# Side-chain edits at a nanobody interface with a YdhR family protein

The surface covered by the nanobody was a mostly helical patch on a YdhR family protein from Actinomycetota. It presented small and aliphatic side chains, accessible backbone groups and a scattering of charges.

Target sequence: MHAIMITFDLVDMSPERYARVSAELAPSFAAVPGLLTKLWLSDVDHTRRGGLYLFTDAPSADSFLASALARSVAQNPHFGDLNVQRFAVDETATALTQPGITVVPAPVTT

Starting nanobody: EVQLQESGGGLVQAGGSLRLSCAASGSISRFYSVGWYRQAPGKQREVVAVIFSPGSTYYVDSVKGRFTISRDNAKNTVYLQMNSLKPEDTAVYYCNVEDARDLSKEEWGKGTLVTVSS

Co-folded model of the target and the binder:
């Protein structure tokens, strides 16, 4: 699994307008190939917003970052101080905090 | 592989309108996204308007309320209606589509020049 965190400040956009735009685009994010989940983020002071994206693998994450959807985020003038971080998921350690739950799909048949 | 051809560019006075068309050689209904980009001289190519599956749209803020993206799946054509044109809209406009299974697999048109005179 591969994770991407994208964060930014809201510039000249109200929290209410951001919520409406986010709700309108959410189905398009859900349709991204290899995206397992997106956690929509806000900091404690609600001055920064963003998303934590969990992808099935690194190629799926790379394809998203090259996409029109990611370009639209990167070029949006309402998203100031944009930060993008990429992580491989440590699946062994992650499994220890979620016992009895498989974090990744089972391998193809033996 | 789909081929894309833009048309409808040209010279127009500020405040005028143009309608760009992008004809695809195959079905456009199967793509994750269909959209318009532009590149002004000395600048990077930027997103102008995109229709995403399952139907939401994005517009860059500078064109919102003036430009409208639409598509006609029966004609395999994407449109950009450009109203209230400004000199800052002068650019080469490109059509783009992205594969529904792999968003990095995309096709570009050759571009059409739009010049807006003051």
């Amino acid at each position: 699994m591969h994770a991407i965190m994208i964060t930014f400040d809201l510039v000249d956009m109200s929290p209410e307008r951001y919520a409406r735009v986010s709700a309108e685009l959410a189905p398009s994010f859900a349709a991204v190939p290899g995206l397992l989940t997106k956690l929509w983020l806000s900091d404690v002071d609600h001055t920064r917003r963003g998303g934590l994206y969990l992808f099935t693998d690194a190629p799926s994450a790379d394809s998203f970052l090259a996409s029109a959807l990611a370009r639209s985020v990167a070029q949006n003038p309402h998203f100031g101080d944009l930060n993008v971080q990429r992580f491989a998921v440590d699946e062994t350690a992650t499994a220890l905090t979620q016992p009895g739950i498989t974090v990744v799909p089972a391998p193809v048949t033996t | 592989e789909v081929q894309l051809q833009e048309s409808g560019g040209g010279l127009v006075q500020a405040g005028g309108s143009l309608r760009l068309s992008c004809a695809a050689s195959g079905s456009i209904s199967r793509f994750y996204s269909v959209g318009w980009y532009r590149q002004a001289p000395g600048k990077q190519r930027e997103v102008v308007a995109v229709i995403f599956s399952p139907g939401s749209t994005y517009y860059v803020d500078s064109v919102k309320g003036r430009f409208t993206i639409s598509r006609d799946n029966a004609k395999n054509t994407v449109y950009l209606q450009m109203n209230s044109l400004k000199p800052e809209d002068t650019a080469v406009y490109y059509c783009n589509v992205e594969d529904a299974r792999d968003l990095s697999k995309e096709e570009w048109g050759k571009g059409t020049l739009v010049t807006v005179s003051s």

Nothing was tested at the bench, and all structures and effects on binding were computed. Residues are numbered sequentially along each chain, without an antibody numbering scheme.

In the starting model, the nanobody's CDR1 and CDR2 lay against the target segment around Ser28, with CDR2 also reaching Ala68, Leu69 and Ser72. CDR3 covered the target near Pro33, Ser63 and Ser67, while the framework met target Arg17, Arg71, Gln75 and His78. A script chose the edits. Each variant was made from, and compared with, the best design so far, called the parent sequence.

## The aromatic residues of CDR1 and CDR2

Y58H replaced a CDR2 tyrosine that rested against target Ser72. The variant was predicted to bind worse and was set aside. Histidine still touched Ser72, and binder Tyr32 gained contact with target Leu69, but framework residues Tyr37 and Val47 lost some of their interactions with target Arg71 and Gln75. A more polar ring may have suited this site less well.

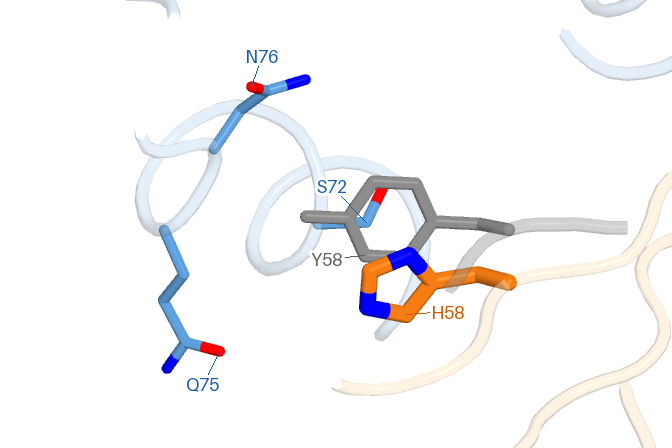
Y58H is shown with the old side chain in gray, the new one in orange, and target Ser72, Gln75 and Asn76 in blue. In every panel, a dashed line is a polar contact in that particular model; the text counts only contacts that most of the models share.

In CDR1, Y32Q changed a tyrosine that hydrogen-bonded to the backbone of target Ser28 and lay against Ala31. The predicted effect was strongly negative. Glutamine only grazed target Ser28, Ala31 and Val32, suggesting that a flexible amide could not replace a ring that both supplied surface and positioned a hydroxyl.

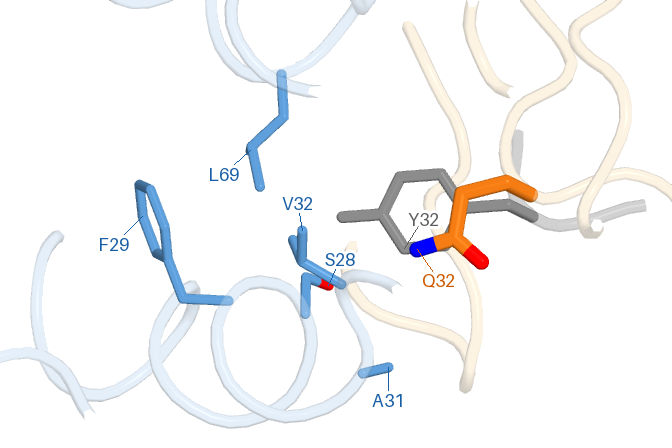
Y32Q is shown with target Ser28, Ala31 and Val32.

F52D altered the CDR2 phenylalanine that spanned target Leu25, Ser28, Ala68 and Leu69. By the score it was far inferior, and the nanobody could no longer be placed reliably. The likely cost was the exchange of a large nonpolar group for a charge between two target leucines.

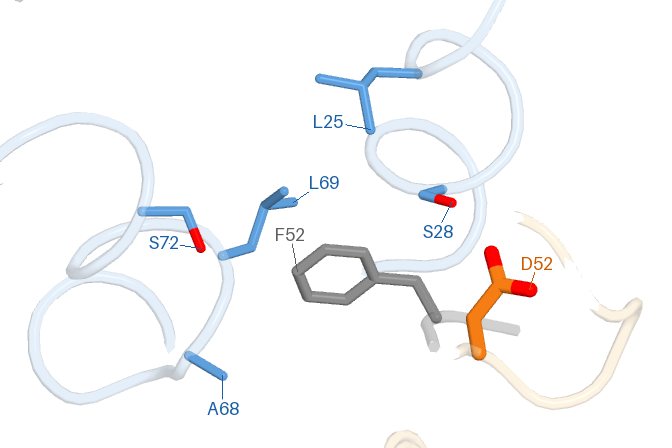
F52D is laid onto the earlier design's pose, beside target Leu25, Ser28, Ala68 and Leu69.

Y32I put an aliphatic side chain where the binder's tyrosine met target Ser28 and Ala31. This variant underperformed badly in silico and yielded no dependable binding geometry. Hydrophobic character alone was apparently insufficient at this position.

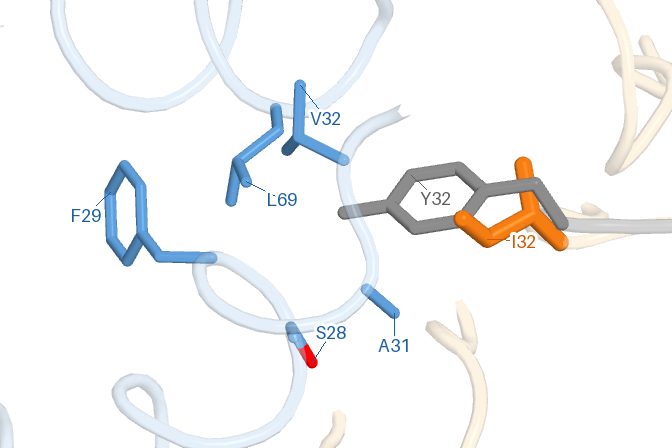
Y32I appears alongside target Ser28, Phe29, Ala31 and Val32.

Y58L exchanged the tyrosine beside target Ser72 for leucine. It was predicted to bind better and became the parent sequence. Leucine kept the Ser72 contact and also reached target Leu25, although binder Phe52 lost contact with target Ala68. Nonpolar packing between the two leucines, which neither tyrosine nor histidine had provided, was a plausible source of the gain.

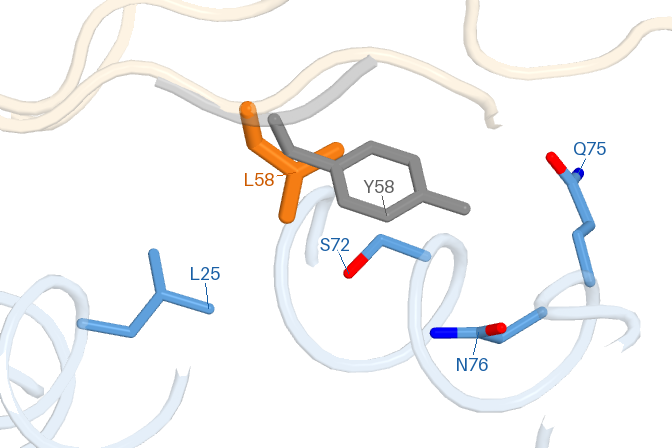
Y58L is drawn with target Leu25, Ser72 and Gln75.

F52Y added a hydroxyl to the binder ring that now touched target Leu25, Ser28 and Leu69. The edit was expected to hurt severely, and the modelled complex was too uncertain to interpret. The site may have lacked either room or a hydrogen-bonding partner for the added group.

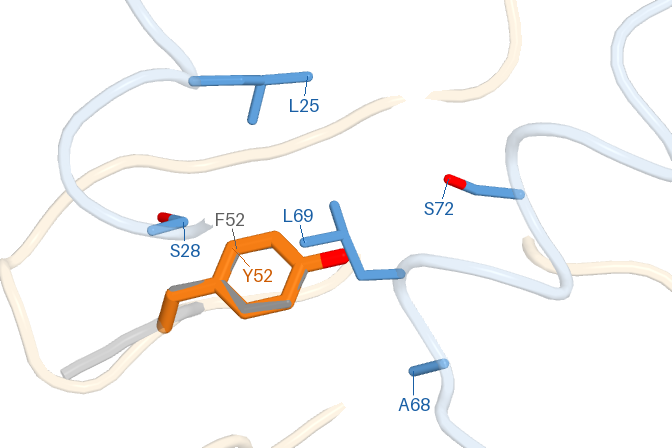
F52Y is shown among target Leu25, Ser28, Ala68 and Leu69.

Y32D substituted aspartate for the tyrosine bonded to the backbone of target Ser28. Predicted binding was much worse, with no trustworthy placement of the nanobody. Amide, aliphatic and acidic replacements had thus all fared poorly, consistent with a need for tyrosine's combination of reach, flat surface and hydrogen bonding.

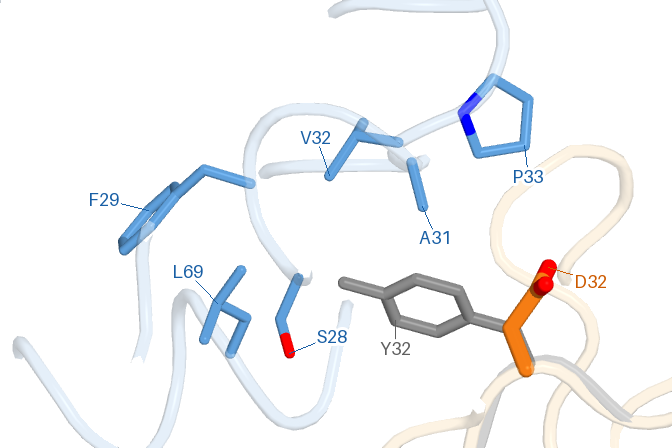
Y32D is overlaid on the earlier design's pose, near target Ser28, Ala31 and Val32.

## The CDR2 turn and the CDR3 loop

S56A removed a CDR2 hydroxyl that hydrogen-bonded to target Ser28. The predicted effect was about neutral, and the parent sequence was retained. Alanine made only glancing contact with target Glu24, Leu25 and Ser28, while binder Tyr32 settled against Ser28. The serine's hydrogen bond therefore seemed either to contribute little or to be readily compensated.

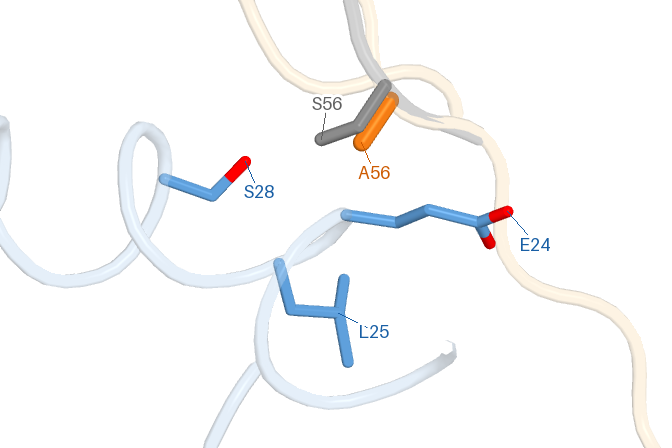
S56A is shown with target Glu24, Leu25 and Ser28.

In CDR3, A100F enlarged an alanine that lay just within reach of target Pro33. The variant was markedly inferior by the score. Its binding mode was unresolved, so contacts could not explain the result, although a bulky ring might have crowded the interface or reshaped the loop.

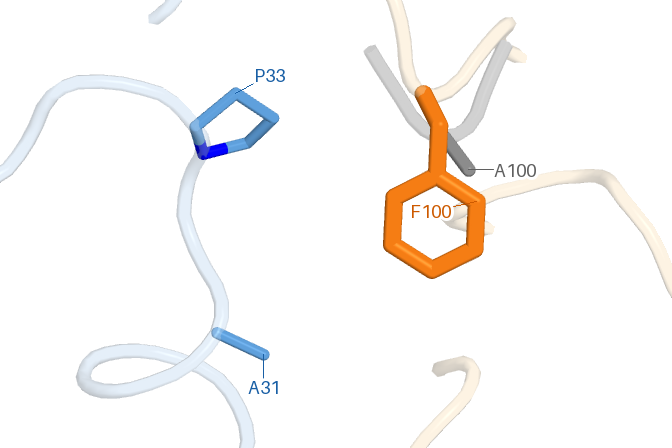
A100F appears with target Ala31 and Pro33.

S56D placed a carboxylate where the binder's serine bonded to target Ser28. It underperformed the parent sequence in silico. Aspartate hydrogen-bonded to both the backbone and side chain of Ser28, but packing was lost between binder Val47 and target Gln75, and between binder Leu103 and target Val32. The cost of desolvating a charge, or of bringing it near target Glu24, may have outweighed the extra bonding.

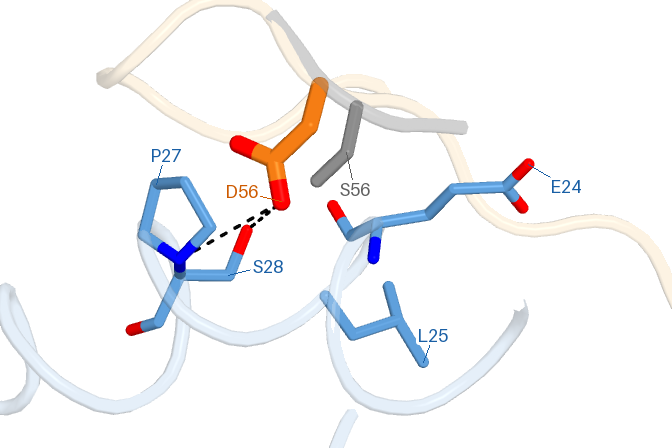
S56D is drawn beside target Glu24, Pro27 and Ser28.

E98Q neutralized a CDR3 glutamate that contacted target Ser67 and Ala68 and hydrogen-bonded to the Ala68 backbone. The edit was expected to help and joined Y58L in the parent sequence. Glutamine bonded to the backbones of both Ala66 and Ala68 on the target, probably because an amide can donate as well as accept hydrogen bonds. Nearby, target Ser63 gained a bond to the backbone of binder Leu103 and lost its contacts with binder Asp102 and Ser104.

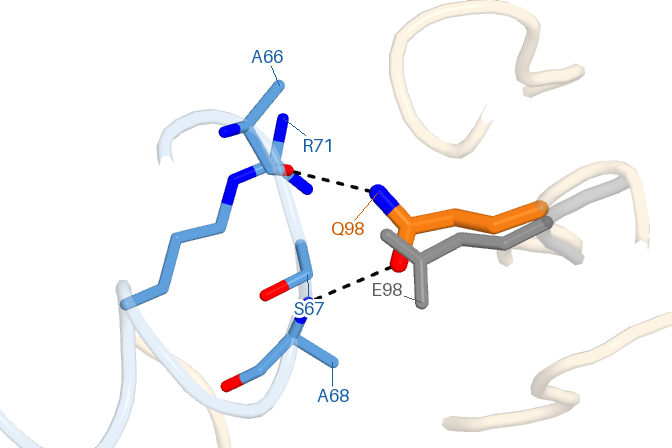
E98Q is shown with target Ala66, Ser67 and Ala68.

S56N introduced an amide in place of the serine bonded to target Ser28. This variant was superior by the score and was carried forward. Asparagine bonded instead to the backbone of target Glu24, and binder Pro54 no longer leaned on Ser28. Donating a hydrogen bond to that backbone without adding charge may have distinguished asparagine from alanine and aspartate.

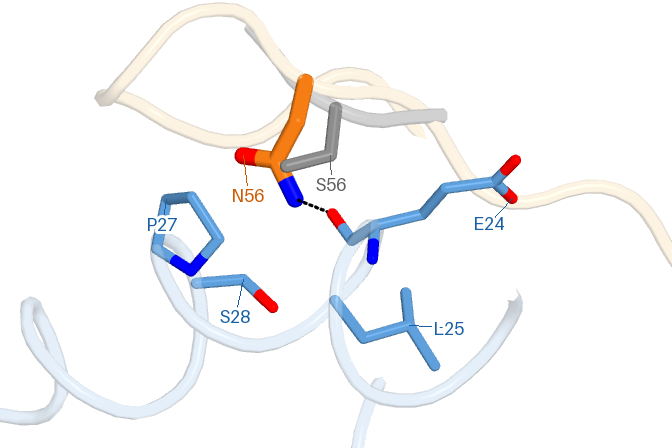
S56N appears beside target Glu24, Leu25 and Ser28.

P54K replaced the CDR2 proline that sat against target Pro27 and Ala31. The predicted effect was negative. Lysine kept both contacts, and binder Asn56 gained a hydrogen bond to target Ser28, so the contacts did not account for the decline. Proline's rigidity may have helped to hold the turn in shape.

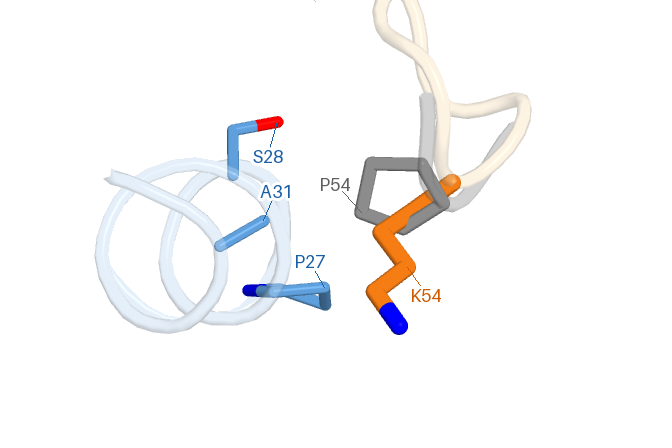
P54K is drawn with target Pro27, Ser28 and Ala31.

L103R changed a CDR3 leucine whose side chain met target Pro33 and Ser67 and whose backbone bonded to Ser63. The variant was predicted to bind far worse, and no well-defined complex emerged. A long, charged side chain was probably a poor match for the space beside the target's proline.

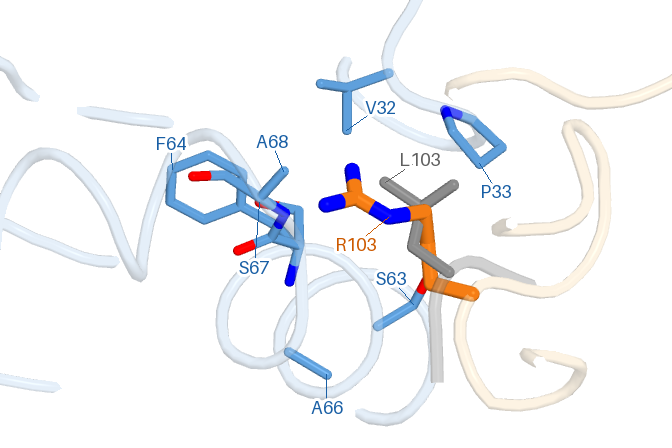
L103R is superimposed on the earlier design's pose, with target Val32, Pro33, Ser63 and Ser67.

A100T gave a small, branched side chain to the CDR3 position where alanine skirted target Pro33. It performed about as well as the parent sequence in silico and was not adopted. Threonine likewise hardly reached Pro33. The position appeared to tolerate modest growth without benefit, though not the bulk of phenylalanine.

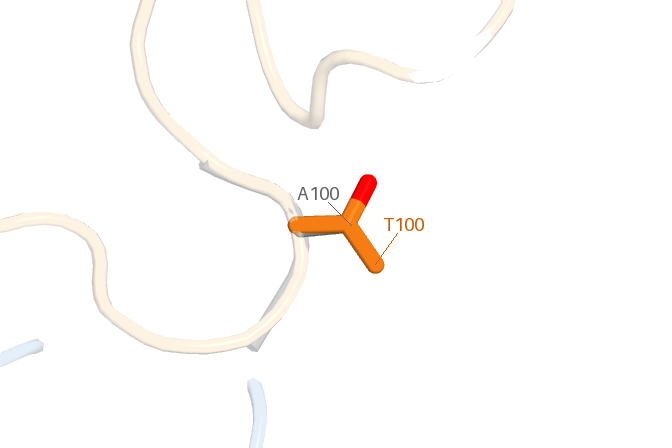
A100T is shown with no target residue close enough to be drawn.

## Contacts along the target helix around Leu69

Q98M replaced the binder glutamine that bonded to the backbones of target Ala66 and Ala68. The edit was expected to hurt greatly, and it left the nanobody's position in doubt. Methionine is similar in length but lacks the amide. Together with the advantage of glutamine over glutamate, this pointed to hydrogen bonding as the main requirement here.

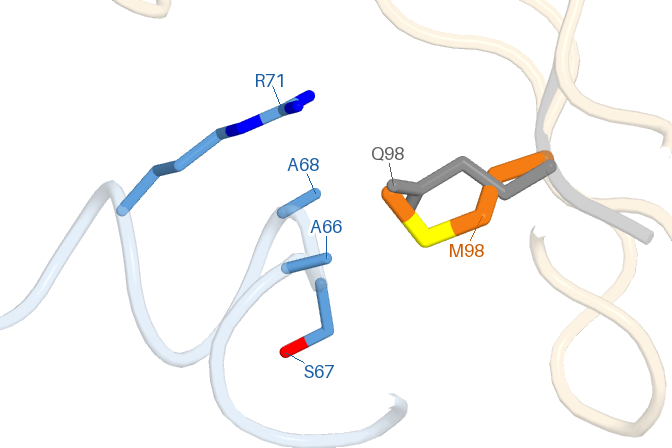
Q98M is laid onto the earlier design's pose, beside target Ala66, Ser67 and Ala68.

F52L substituted leucine for the binder ring resting on target Ser28 and Leu69. The variant was inferior by the score. Leucine touched Ser28 but not Leu69, and binder Pro54 lost contact with target Ala31, although binder Ser53 and Asn56 formed new hydrogen bonds to Ser28. A smaller nonpolar side chain seemed less disruptive than aspartate or tyrosine, yet too short to bridge the two target helices.

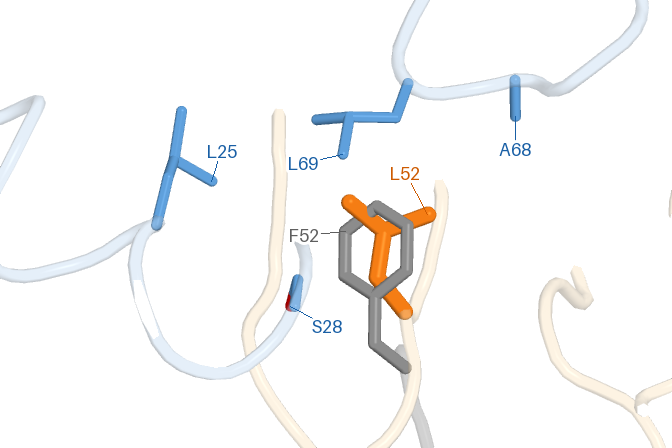
F52L is shown among target Leu25, Ser28, Ala68 and Leu69.

E106W exchanged the CDR3 glutamate that formed a salt bridge with target Arg71 for tryptophan. It underperformed by a wide margin in silico and gave no reliable bound arrangement. Loss of the charge pair, the bulk of the indole, or both could have been responsible.

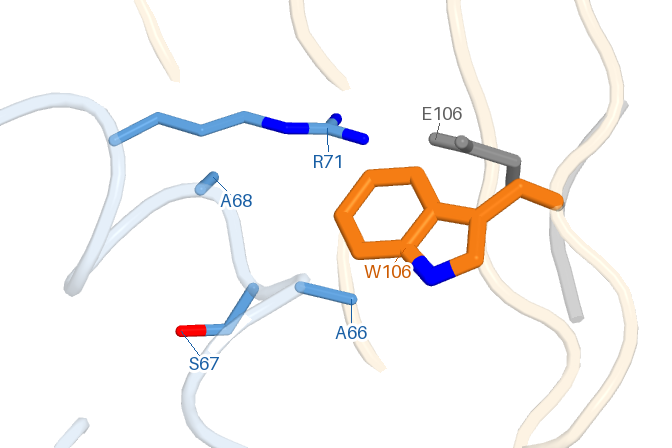
E106W is drawn with target Ser67, Ala68 and Arg71.

## The interface as a whole

The best design carried S56N/Y58L/E98Q. It was predicted to bind far better than the starting nanobody, and its interface was modelled with confidence.

Final nanobody: EVQLQESGGGLVQAGGSLRLSCAASGSISRFYSVGWYRQAPGKQREVVAVIFSPGNTLYVDSVKGRFTISRDNAKNTVYLQMNSLKPEDTAVYYCNVQDARDLSKEEWGKGTLVTVSS

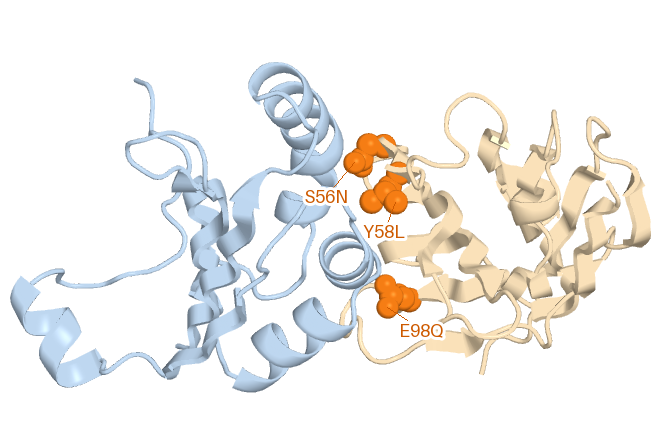
The whole final complex is shown with the target in pale blue, the binder in pale orange, and side chains that differ from the start as orange spheres.

The predictions favored a binder with Tyr32 reaching the backbone of target Ser28, Phe52 bridging target Ser28 and Leu69, Leu58 against target Leu25 and Ser72, and Leu103 beside target Pro33. Around this packing they favored neutral amides directed at the target's backbone, with binder Asn56 at Glu24 and binder Gln98 at Ala66 and Ala68. They also supported keeping binder Pro54 in the turn and binder Glu106 opposite target Arg71. Framework residues Tyr37, Val47 and Asp61 made contacts as well, but were never varied.

Edits expected to hurt included charge at binder positions 32, 52, 54, 56 and 103, polar rings at 52 and 58, large aromatics at 100 and 106, and nonpolar replacements for the hydrogen-bonding side chains at 32 and 98. Overall, the predictions favored closely fitted nonpolar side chains flanked by uncharged partners for the target's backbone.